User: The target is an archaeal HTH hxlR-type domain-containing protein.

Target sequence: MNDLLEVEEIHFHSLTLKDIPKMRFIRSFLKPGVLEVLLMAEKGLPPSGKRISEILLLEEHGFIKVEKMRLPKKNPENFFSLTEKGKELLIVLDRLIGMIYREEG

Starting nanobody, numbered sequentially: QVQLQESGGGLVQAGGSLRLSCTVSGRTLSNSDMGWFRQAAGKGREFVAAMRWSSGDTYHTDSVKGRFTISKDSAKNTMYLQMNSLKPEDTAVYYCAHFTRSSDGSGWVYISNWGQGTQVTVSS

The two are predicted to dock like this:
Amino acid sequence: MNDLLEVEEIHFHSLTLKDIPKMRFIRSFLKPGVLEVLLMAEKGLPPSGKRISEILLLEEHGFIKVEKMRLPKKNPENFFSLTEKGKELLIVLDRLIGMIYREEG
Amino acid sequence: QVQLQESGGGLVQAGGSLRLSCTVSGRTLSNSDMGWFRQAAGKGREFVAAMRWSSGDTYHTDSVKGRFTISKDSAKNTMYLQMNSLKPEDTAVYYCAHFTRSSDGSGWVYISNWGQGTQVTVSS
């Protein structure tokens, strides 16, 4: 009964010409190191190398959370976890990769 | 990915006891720890106690040493925090977590998942 009402909303987007300059900054989130940090965060594993700049970028925009906490007999350490926003970014990147590399028409 | 479910929180008088449980499902990582963290209202989250999952070796923050005991029941995939001699300053939301520590000496700790939290309130 409601199937016809759902078809009309398939292809909406809210992008406008005002969004074009934003693409310069968005490139920062397309670096291989960013994807590595997100994937390793999801698994609770360290990324290869230090990836400090990628971690700081992702934390600044709320995709990961870093909390300073002290374990026994140690200086404060950085506790690193993926946020819900970060999980959403992974989904967006997965869809983009899929469109380019996995969905050949 | 590891899924975590806490239980056992509640209201207790100072000097009393509670036991928190954390049921673990999914695949754990080799060389990983399971632990308890807490967050009091208006404060940052802090470490309470943990164990190396494979060996059962435990460690605690100083303020709970001798009062809190972490243990596990491997048959039930459940970690416990026995809290004795509770004080009002132990009042917090308690979270269980699965995490790994960096082996390269960098000082990073990687949380693969948090539980949803359970409230412990200790009245004076």
């Amino acid at each position: 009964m409601n199937d016809l009402l759902e078809v009309e909303e398939i292809h909406f987007h809210s992008l406008t010409l005002k969004d074009i300059p934003k693409m310069r900054f968005i490139r920062s989130f397309l670096k291989p190191g960013v994807l590595e940090v997100l994937l390793m965060a999801e698994k609770g594993l360290p990324p290869s190398g230090k990836r400090i700049s990628e971690i700081l970028l992702l934390e600044e925009h709320g995709f990961i959370k870093v909390e300073k906490m002290r374990l026994p007999k140690k200086n404060p350490e950085n506790f690193f976890s993926l946020t819900e926003k970060g999980k959403e970014l992974l989904i967006v990147l997965d869809r983009l990769i899929g469109m380019i590399y996995r969905e050949e028409g | 990915q590891v899924q975590l479910q806490e239980s056992g929180g509640g209201l207790v008088q100072a000097g009393g006891s509670l036991r928190l449980s954390c049921t673990v499902s999914g695949r754990t990582l080799s060389n990983s720890d399971m632990g308890w963290f807490r967050q009091a209202a208006g404060k940052g989250r802090e470490f309470v106690a943990a164990m190396r999952w494979s060996s059962g070796d435990t460690y605690h923050t100083d303020s709970v040493k001798g009062r809190f005991t972490i243990s596990k029941d491997s048959a039930k995939n459940t970690m416990y925090l026995q809290m004795n001699s509770l004080k009002p300053e132990d009042t917090a939301v308690y979270y269980c977590a699965h995490f790994t520590r960096s082996s390269d000496g960098s000082g990073w700790v990687y949380i693969s998942n948090w539980g949803q939290g359970t409230q412990v309130t200790v009245s004076s």

Advisor: Every structure and binding verdict here is a prediction drawn from a modeled interface, not a measurement.

User: What does Arg101Gln/Ser106Ile do in the nanobody's CDR3? Arg101 sits near the target's like-charged Lys74, and Ser106 grazes its Lys50.

Advisor: The pair is predicted to destabilize the complex greatly, so the starting design stays the reference. No reliable pose emerges, and the old contacts don't explain the loss.

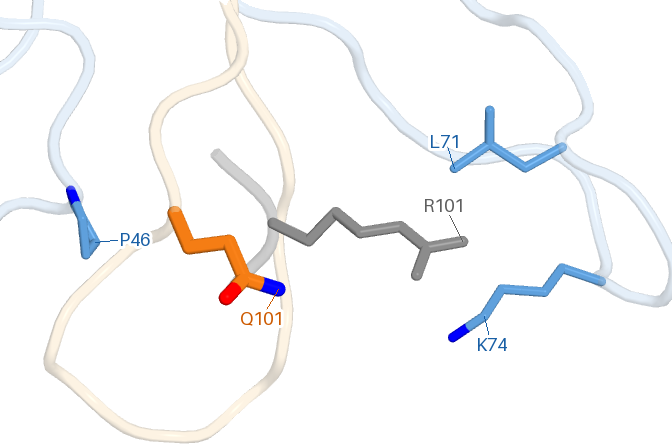
Arg101Gln is overlaid on the reference pose (old side chain gray, new orange), with target Pro46, Leu71 and Lys74 in blue. Throughout, dashed lines are the polar contacts of just the one model drawn; a bond that most other predictions lack is treated as absent in the text.

User: And Gly107Ser/Ile111Arg? These CDR3 residues form backbone hydrogen bonds with target Asn78 and Phe80 respectively, and Ile111 rests against target Phe79 and Ser81.

Advisor: This is a far poorer predicted binder, with no dependable pose. A charge may be unwelcome against the target's Phe79 ring, though neither change is isolated.

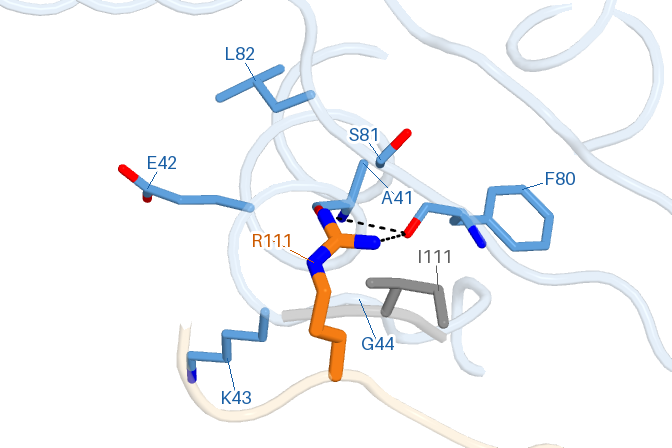
Ile111Arg is shown with target Phe80, Ser81 and Leu82.

User: What about Leu29Tyr/Val109Ala? Leu29 in CDR1 contacts target Leu45. Val109 in CDR3 lies against target Glu77 and Phe79 and pairs backbones with Asn78 and Phe80.

Advisor: It is a better predicted binder and becomes the reference. Tyr29 only brushes target Lys43 and Leu45. Ala109 keeps the backbone bonds and the contact with target Phe79, which binder Phe99 now also meets. A smaller side chain may let the loop settle, but either change could be responsible.

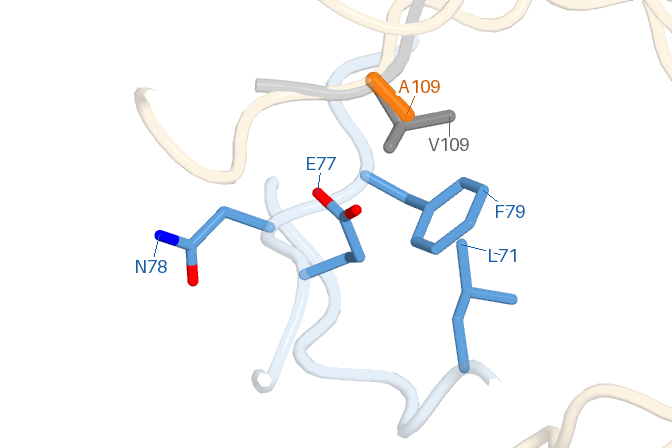
Val109Ala is shown with target Glu77, Asn78 and Phe79.

User: How does Tyr110Ile/Ile111Pro/Ser112Val fare in CDR3? Tyr110 covers target Gly44, Leu45, Pro46 and Phe80, Ile111 bonds to that phenylalanine's backbone, and Ser112 skims target Ala41 through Gly44.

Advisor: Strong destabilization is predicted, without a trustworthy pose. Proline cannot donate a backbone hydrogen bond and isoleucine lacks tyrosine's broad ring, so both pairing and packing may suffer.

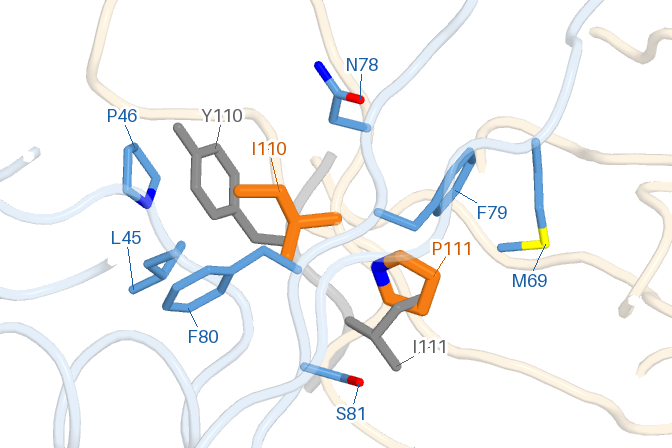
Ile111Pro and Tyr110Ile are overlaid on the reference pose near target Pro46, Phe79 and Phe80.

User: And Tyr29Met/Tyr59Phe/Thr100Ala? Tyr29 brushes target Lys43 and Leu45, Tyr59 in CDR2 contacts target Pro72, and Thr100 in CDR3 hydrogen-bonds to the target's Gly44 backbone.

Advisor: The result is a much poorer predicted binder that cannot be placed reliably. Alanine may give up threonine's bond with little packing in return, although the other changes could contribute.

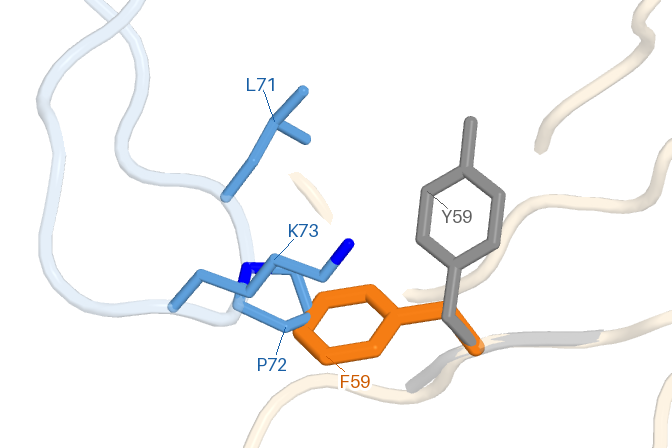
Tyr59Phe is overlaid on the reference pose near target Leu71, Pro72 and Lys73.

User: What follows from Gly107Arg/Ala109Pro/Asn113Asp? Gly107 pairs with target Asn78, Ala109 with Asn78 and Phe80, and Asn113 in CDR3 grazes target Lys87.

Advisor: These changes are predicted to destabilize the complex severely, leaving the new contacts uncertain. Proline removes the amide hydrogen at binder position 109, which plausibly disrupts the backbone pairing.

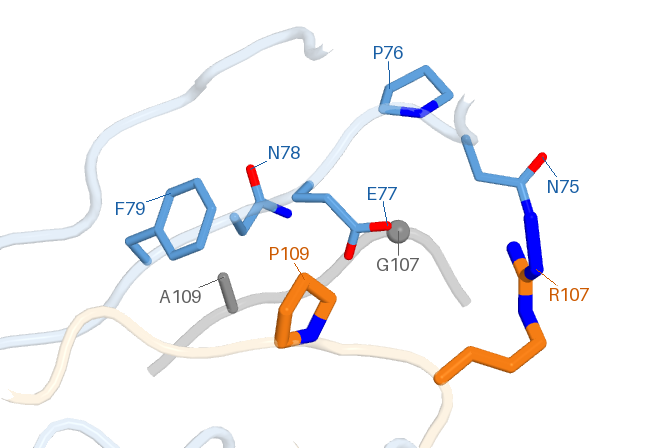
Ala109Pro and Gly107Arg are shown with target Glu77, Asn78 and Phe79.

User: Consider Arg27Tyr/Tyr29His/Tyr110Lys. Both CDR1 residues lightly touch target Lys43, while Tyr110 lies against the target's Gly44 to Pro46 loop and Phe80.

Advisor: That makes a far poorer predicted binder, with no convincing pose. Lysine probably substitutes badly for an aromatic ring on this largely nonpolar patch, though the CDR1 changes may matter too.

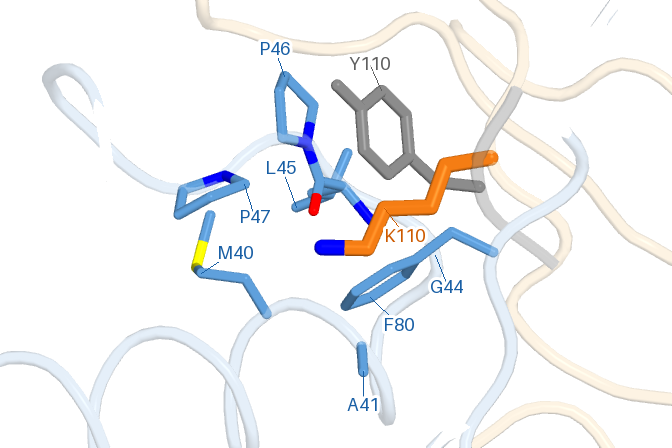
Tyr110Lys is overlaid on the reference pose near target Leu45, Pro46 and Phe80.

User: What about Tyr59Asp/Thr100Ser/Trp108Tyr? Tyr59 meets target Pro72, and Thr100 bonds to target Gly44. Trp108 in CDR3 contacts target Val66, Asn78 and Phe80, and its backbone bonds to Glu77.

Advisor: A large destabilization is predicted, and the pose is unresolved. Each side chain shrinks, so lost nonpolar packing is a reasonable guess, without singling out one change.

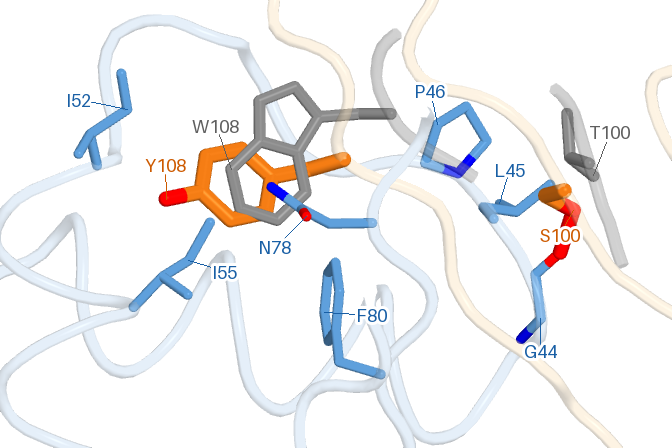
Trp108Tyr and Thr100Ser are shown with target Gly44, Ile55 and Phe80.

User: And Arg27Asn/Gly107Ser/Ile111Lys? Arg27 grazes target Lys43, Gly107 pairs with target Asn78, and Ile111 rests on target Phe79 and Ser81.

Advisor: This step yields a much poorer predicted binder, lacking a reliable pose. It echoes Gly107Ser/Ile111Arg, perhaps through the charge at 111, but the shared serine clouds that reading.

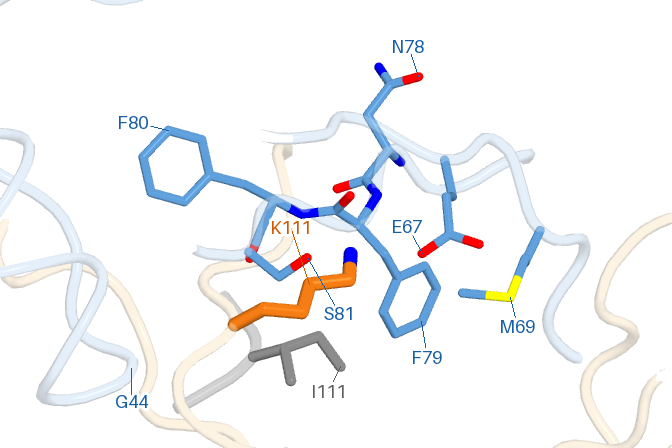
Ile111Lys is overlaid on the reference pose near target Phe79, Phe80 and Ser81.

User: How about Tyr29Arg/Ser112Tyr? Tyr29 brushes target Lys43 and Leu45, and Ser112 skims target Ala41 through Gly44.

Advisor: Together they are predicted to destabilize the complex sharply. No clear pose results, and such light contacts explain little. Tyrosine might crowd the target, or arginine might repel its Lys43.

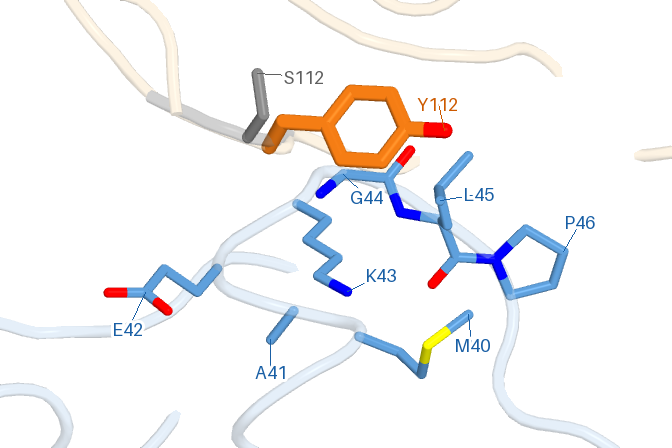
Ser112Tyr is overlaid on the reference pose near target Ala41 through Gly44.

User: What does Gly107Trp/Ile111Lys do? The old residues pair with the backbones of target Asn78 and Phe80, with Ile111 against Phe79.

Advisor: The variant is a far poorer predicted binder, its placement uncertain. A charge at 111 now accompanies a loss without Ser107, which suggests a nonpolar preference, although tryptophan's bulk could also hurt.

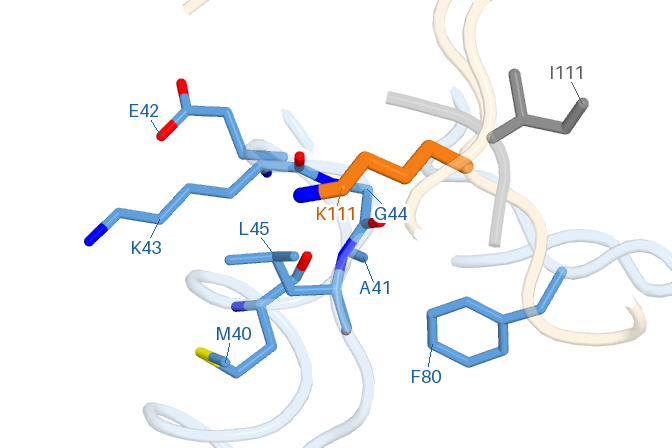
Ile111Lys is overlaid on the reference pose near target Lys43, Gly44 and Phe80.

User: And Tyr29Glu/Tyr110Asp? Tyr29 lightly touches target Lys43 and Leu45, while Tyr110 spans the target's Gly44 loop and Phe80.

Advisor: The prediction is heavy destabilization, with no credible pose. Short, charged aspartate would be costly to bury and probably cannot cover the surface that Tyr110 does.

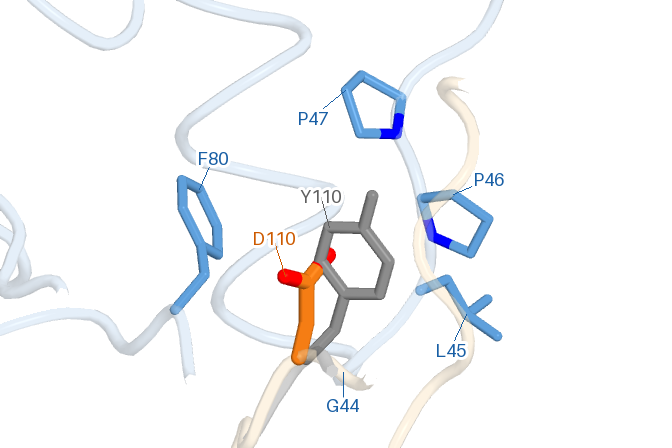
Tyr110Asp is overlaid on the reference pose near target Leu45, Pro46 and Phe80.

User: Take Tyr59Ala/Ala109Tyr/Tyr110Arg. On the target, Tyr59 meets Pro72, Ala109 meets Phe79, and Tyr110 meets the Gly44 loop and Phe80.

Advisor: It is a much poorer predicted binder whose contacts cannot be assigned. Removing the rings at 59 and 110 may cost packing, while a new ring at 109 may crowd the paired backbones.

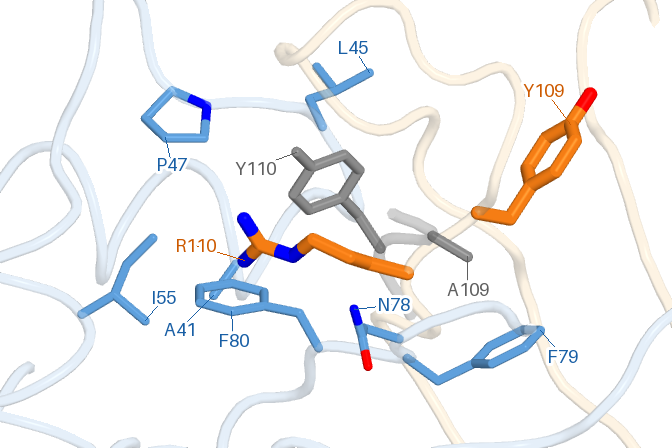
Ala109Tyr and Tyr110Arg are overlaid on the reference pose near target Leu45, Phe79 and Phe80.

User: What about Tyr29Trp/Ile111Gln? Tyr29 grazes target Lys43 and Leu45, and Ile111 lies against target Phe79 and Ser81.

Advisor: This pair is predicted to destabilize the complex greatly, and no firm pose appears. Glutamine is neutral, so polarity alone may be unfavorable at 111, though Trp29 could share the blame.

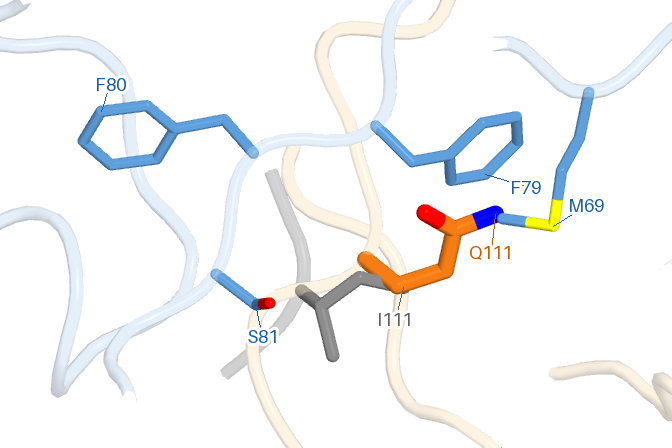
Ile111Gln is overlaid on the reference pose near target Met69, Phe79 and Ser81.

User: And Tyr29Leu/Thr100Val/Gly107Asn? Tyr29 brushes target Lys43 and Leu45, Thr100 bonds to the target's Gly44 backbone, and Gly107 pairs with target Asn78.

Advisor: This is a far better predicted binder and becomes the reference. The restored Leu29 skims target Gly44 and Leu45, and Val100 trades the hydrogen bond for packing against target Pro46. Asn107 keeps the pairing, and its backbone makes a further bond to target Asn78.

Elsewhere, binder Ser102 meets target Pro46, Asp104 bonds to the target's Gly49 backbone, and Trp108 reaches target Pro47, while Ile111 loses target Ser81. Valine, shaped like threonine but nonpolar, may suit this proline-rich loop better than the smaller alanine or serine, though no change is isolated.

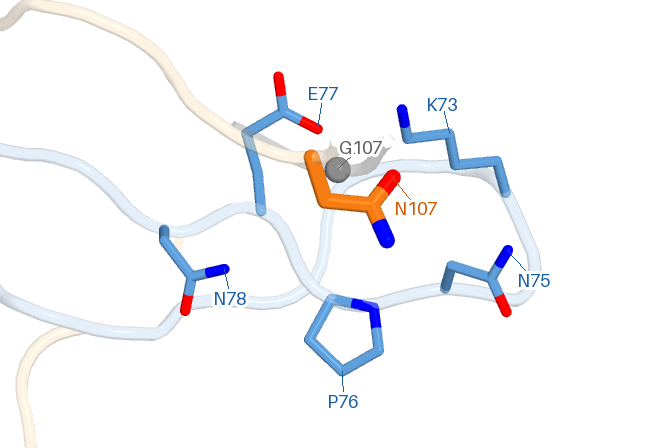
Gly107Asn is shown with target Pro76, Glu77 and Asn78.

User: How does Tyr59Phe/Tyr110Arg compare? Tyr59 contacts target Pro72, and Tyr110 now covers target Ala41, Gly44, Leu45, Pro46, Phe80 and Ser81.

Advisor: Severe destabilization is predicted, with no dependable pose, so the reference stands. Losing the ring at 110 seems the likelier cause, but Tyr59Phe also appears only in poorer variants.

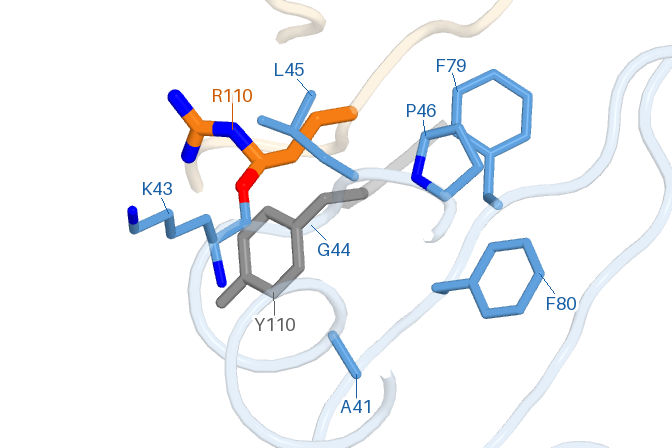
Tyr110Arg is shown with target Gly44, Leu45, Pro46 and Phe80.

User: Which design is best overall?

Advisor: The one carrying Thr100Val/Gly107Asn/Val109Ala is a far better predicted binder than the start, with moderate confidence in its modeled interface.

Final sequence: QVQLQESGGGLVQAGGSLRLSCTVSGRTLSNSDMGWFRQAAGKGREFVAAMRWSSGDTYHTDSVKGRFTISKDSAKNTMYLQMNSLKPEDTAVYYCAHFVRSSDGSNWAYISNWGQGTQVTVSS

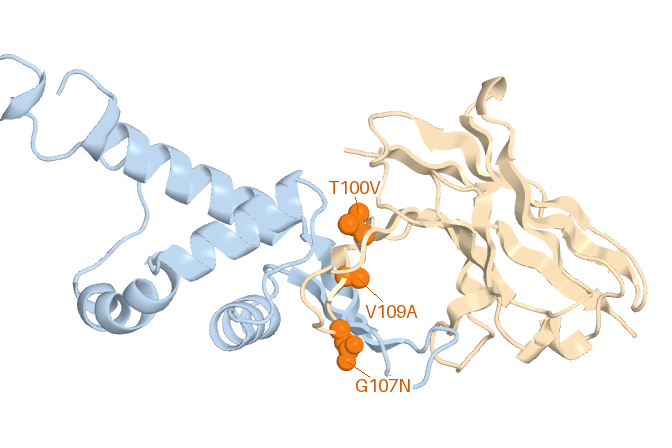
The final complex shows the target in pale blue, the binder in pale orange and side chains differing from the start as orange spheres.

User: What does this target want from a binder?

Advisor: The predictions favor a CDR3 whose positions 107, 109 and 111 pair backbones with target Asn78 and Phe80, carrying asparagine, small alanine and nonpolar isoleucine respectively. Between them they favor large aromatics: Trp108 against target Pro47, Ile52, Ile55, Val66 and Phe80, and Tyr110 across the target's Gly44 loop. A branched nonpolar residue at 100 appears to suit target Pro46.

Around that core, binder Phe37 covers target Met69 and Phe79, binder Phe47 and Tyr59 meet target Pro72, and binder Arg45 forms a salt bridge with target Glu67.

Because the changes come in groups, each preference is an inference. The predictions argue against proline in the paired stretch, charged or polar side chains at 111, shrinking 100, and replacing Tyr59, Trp108 or Tyr110.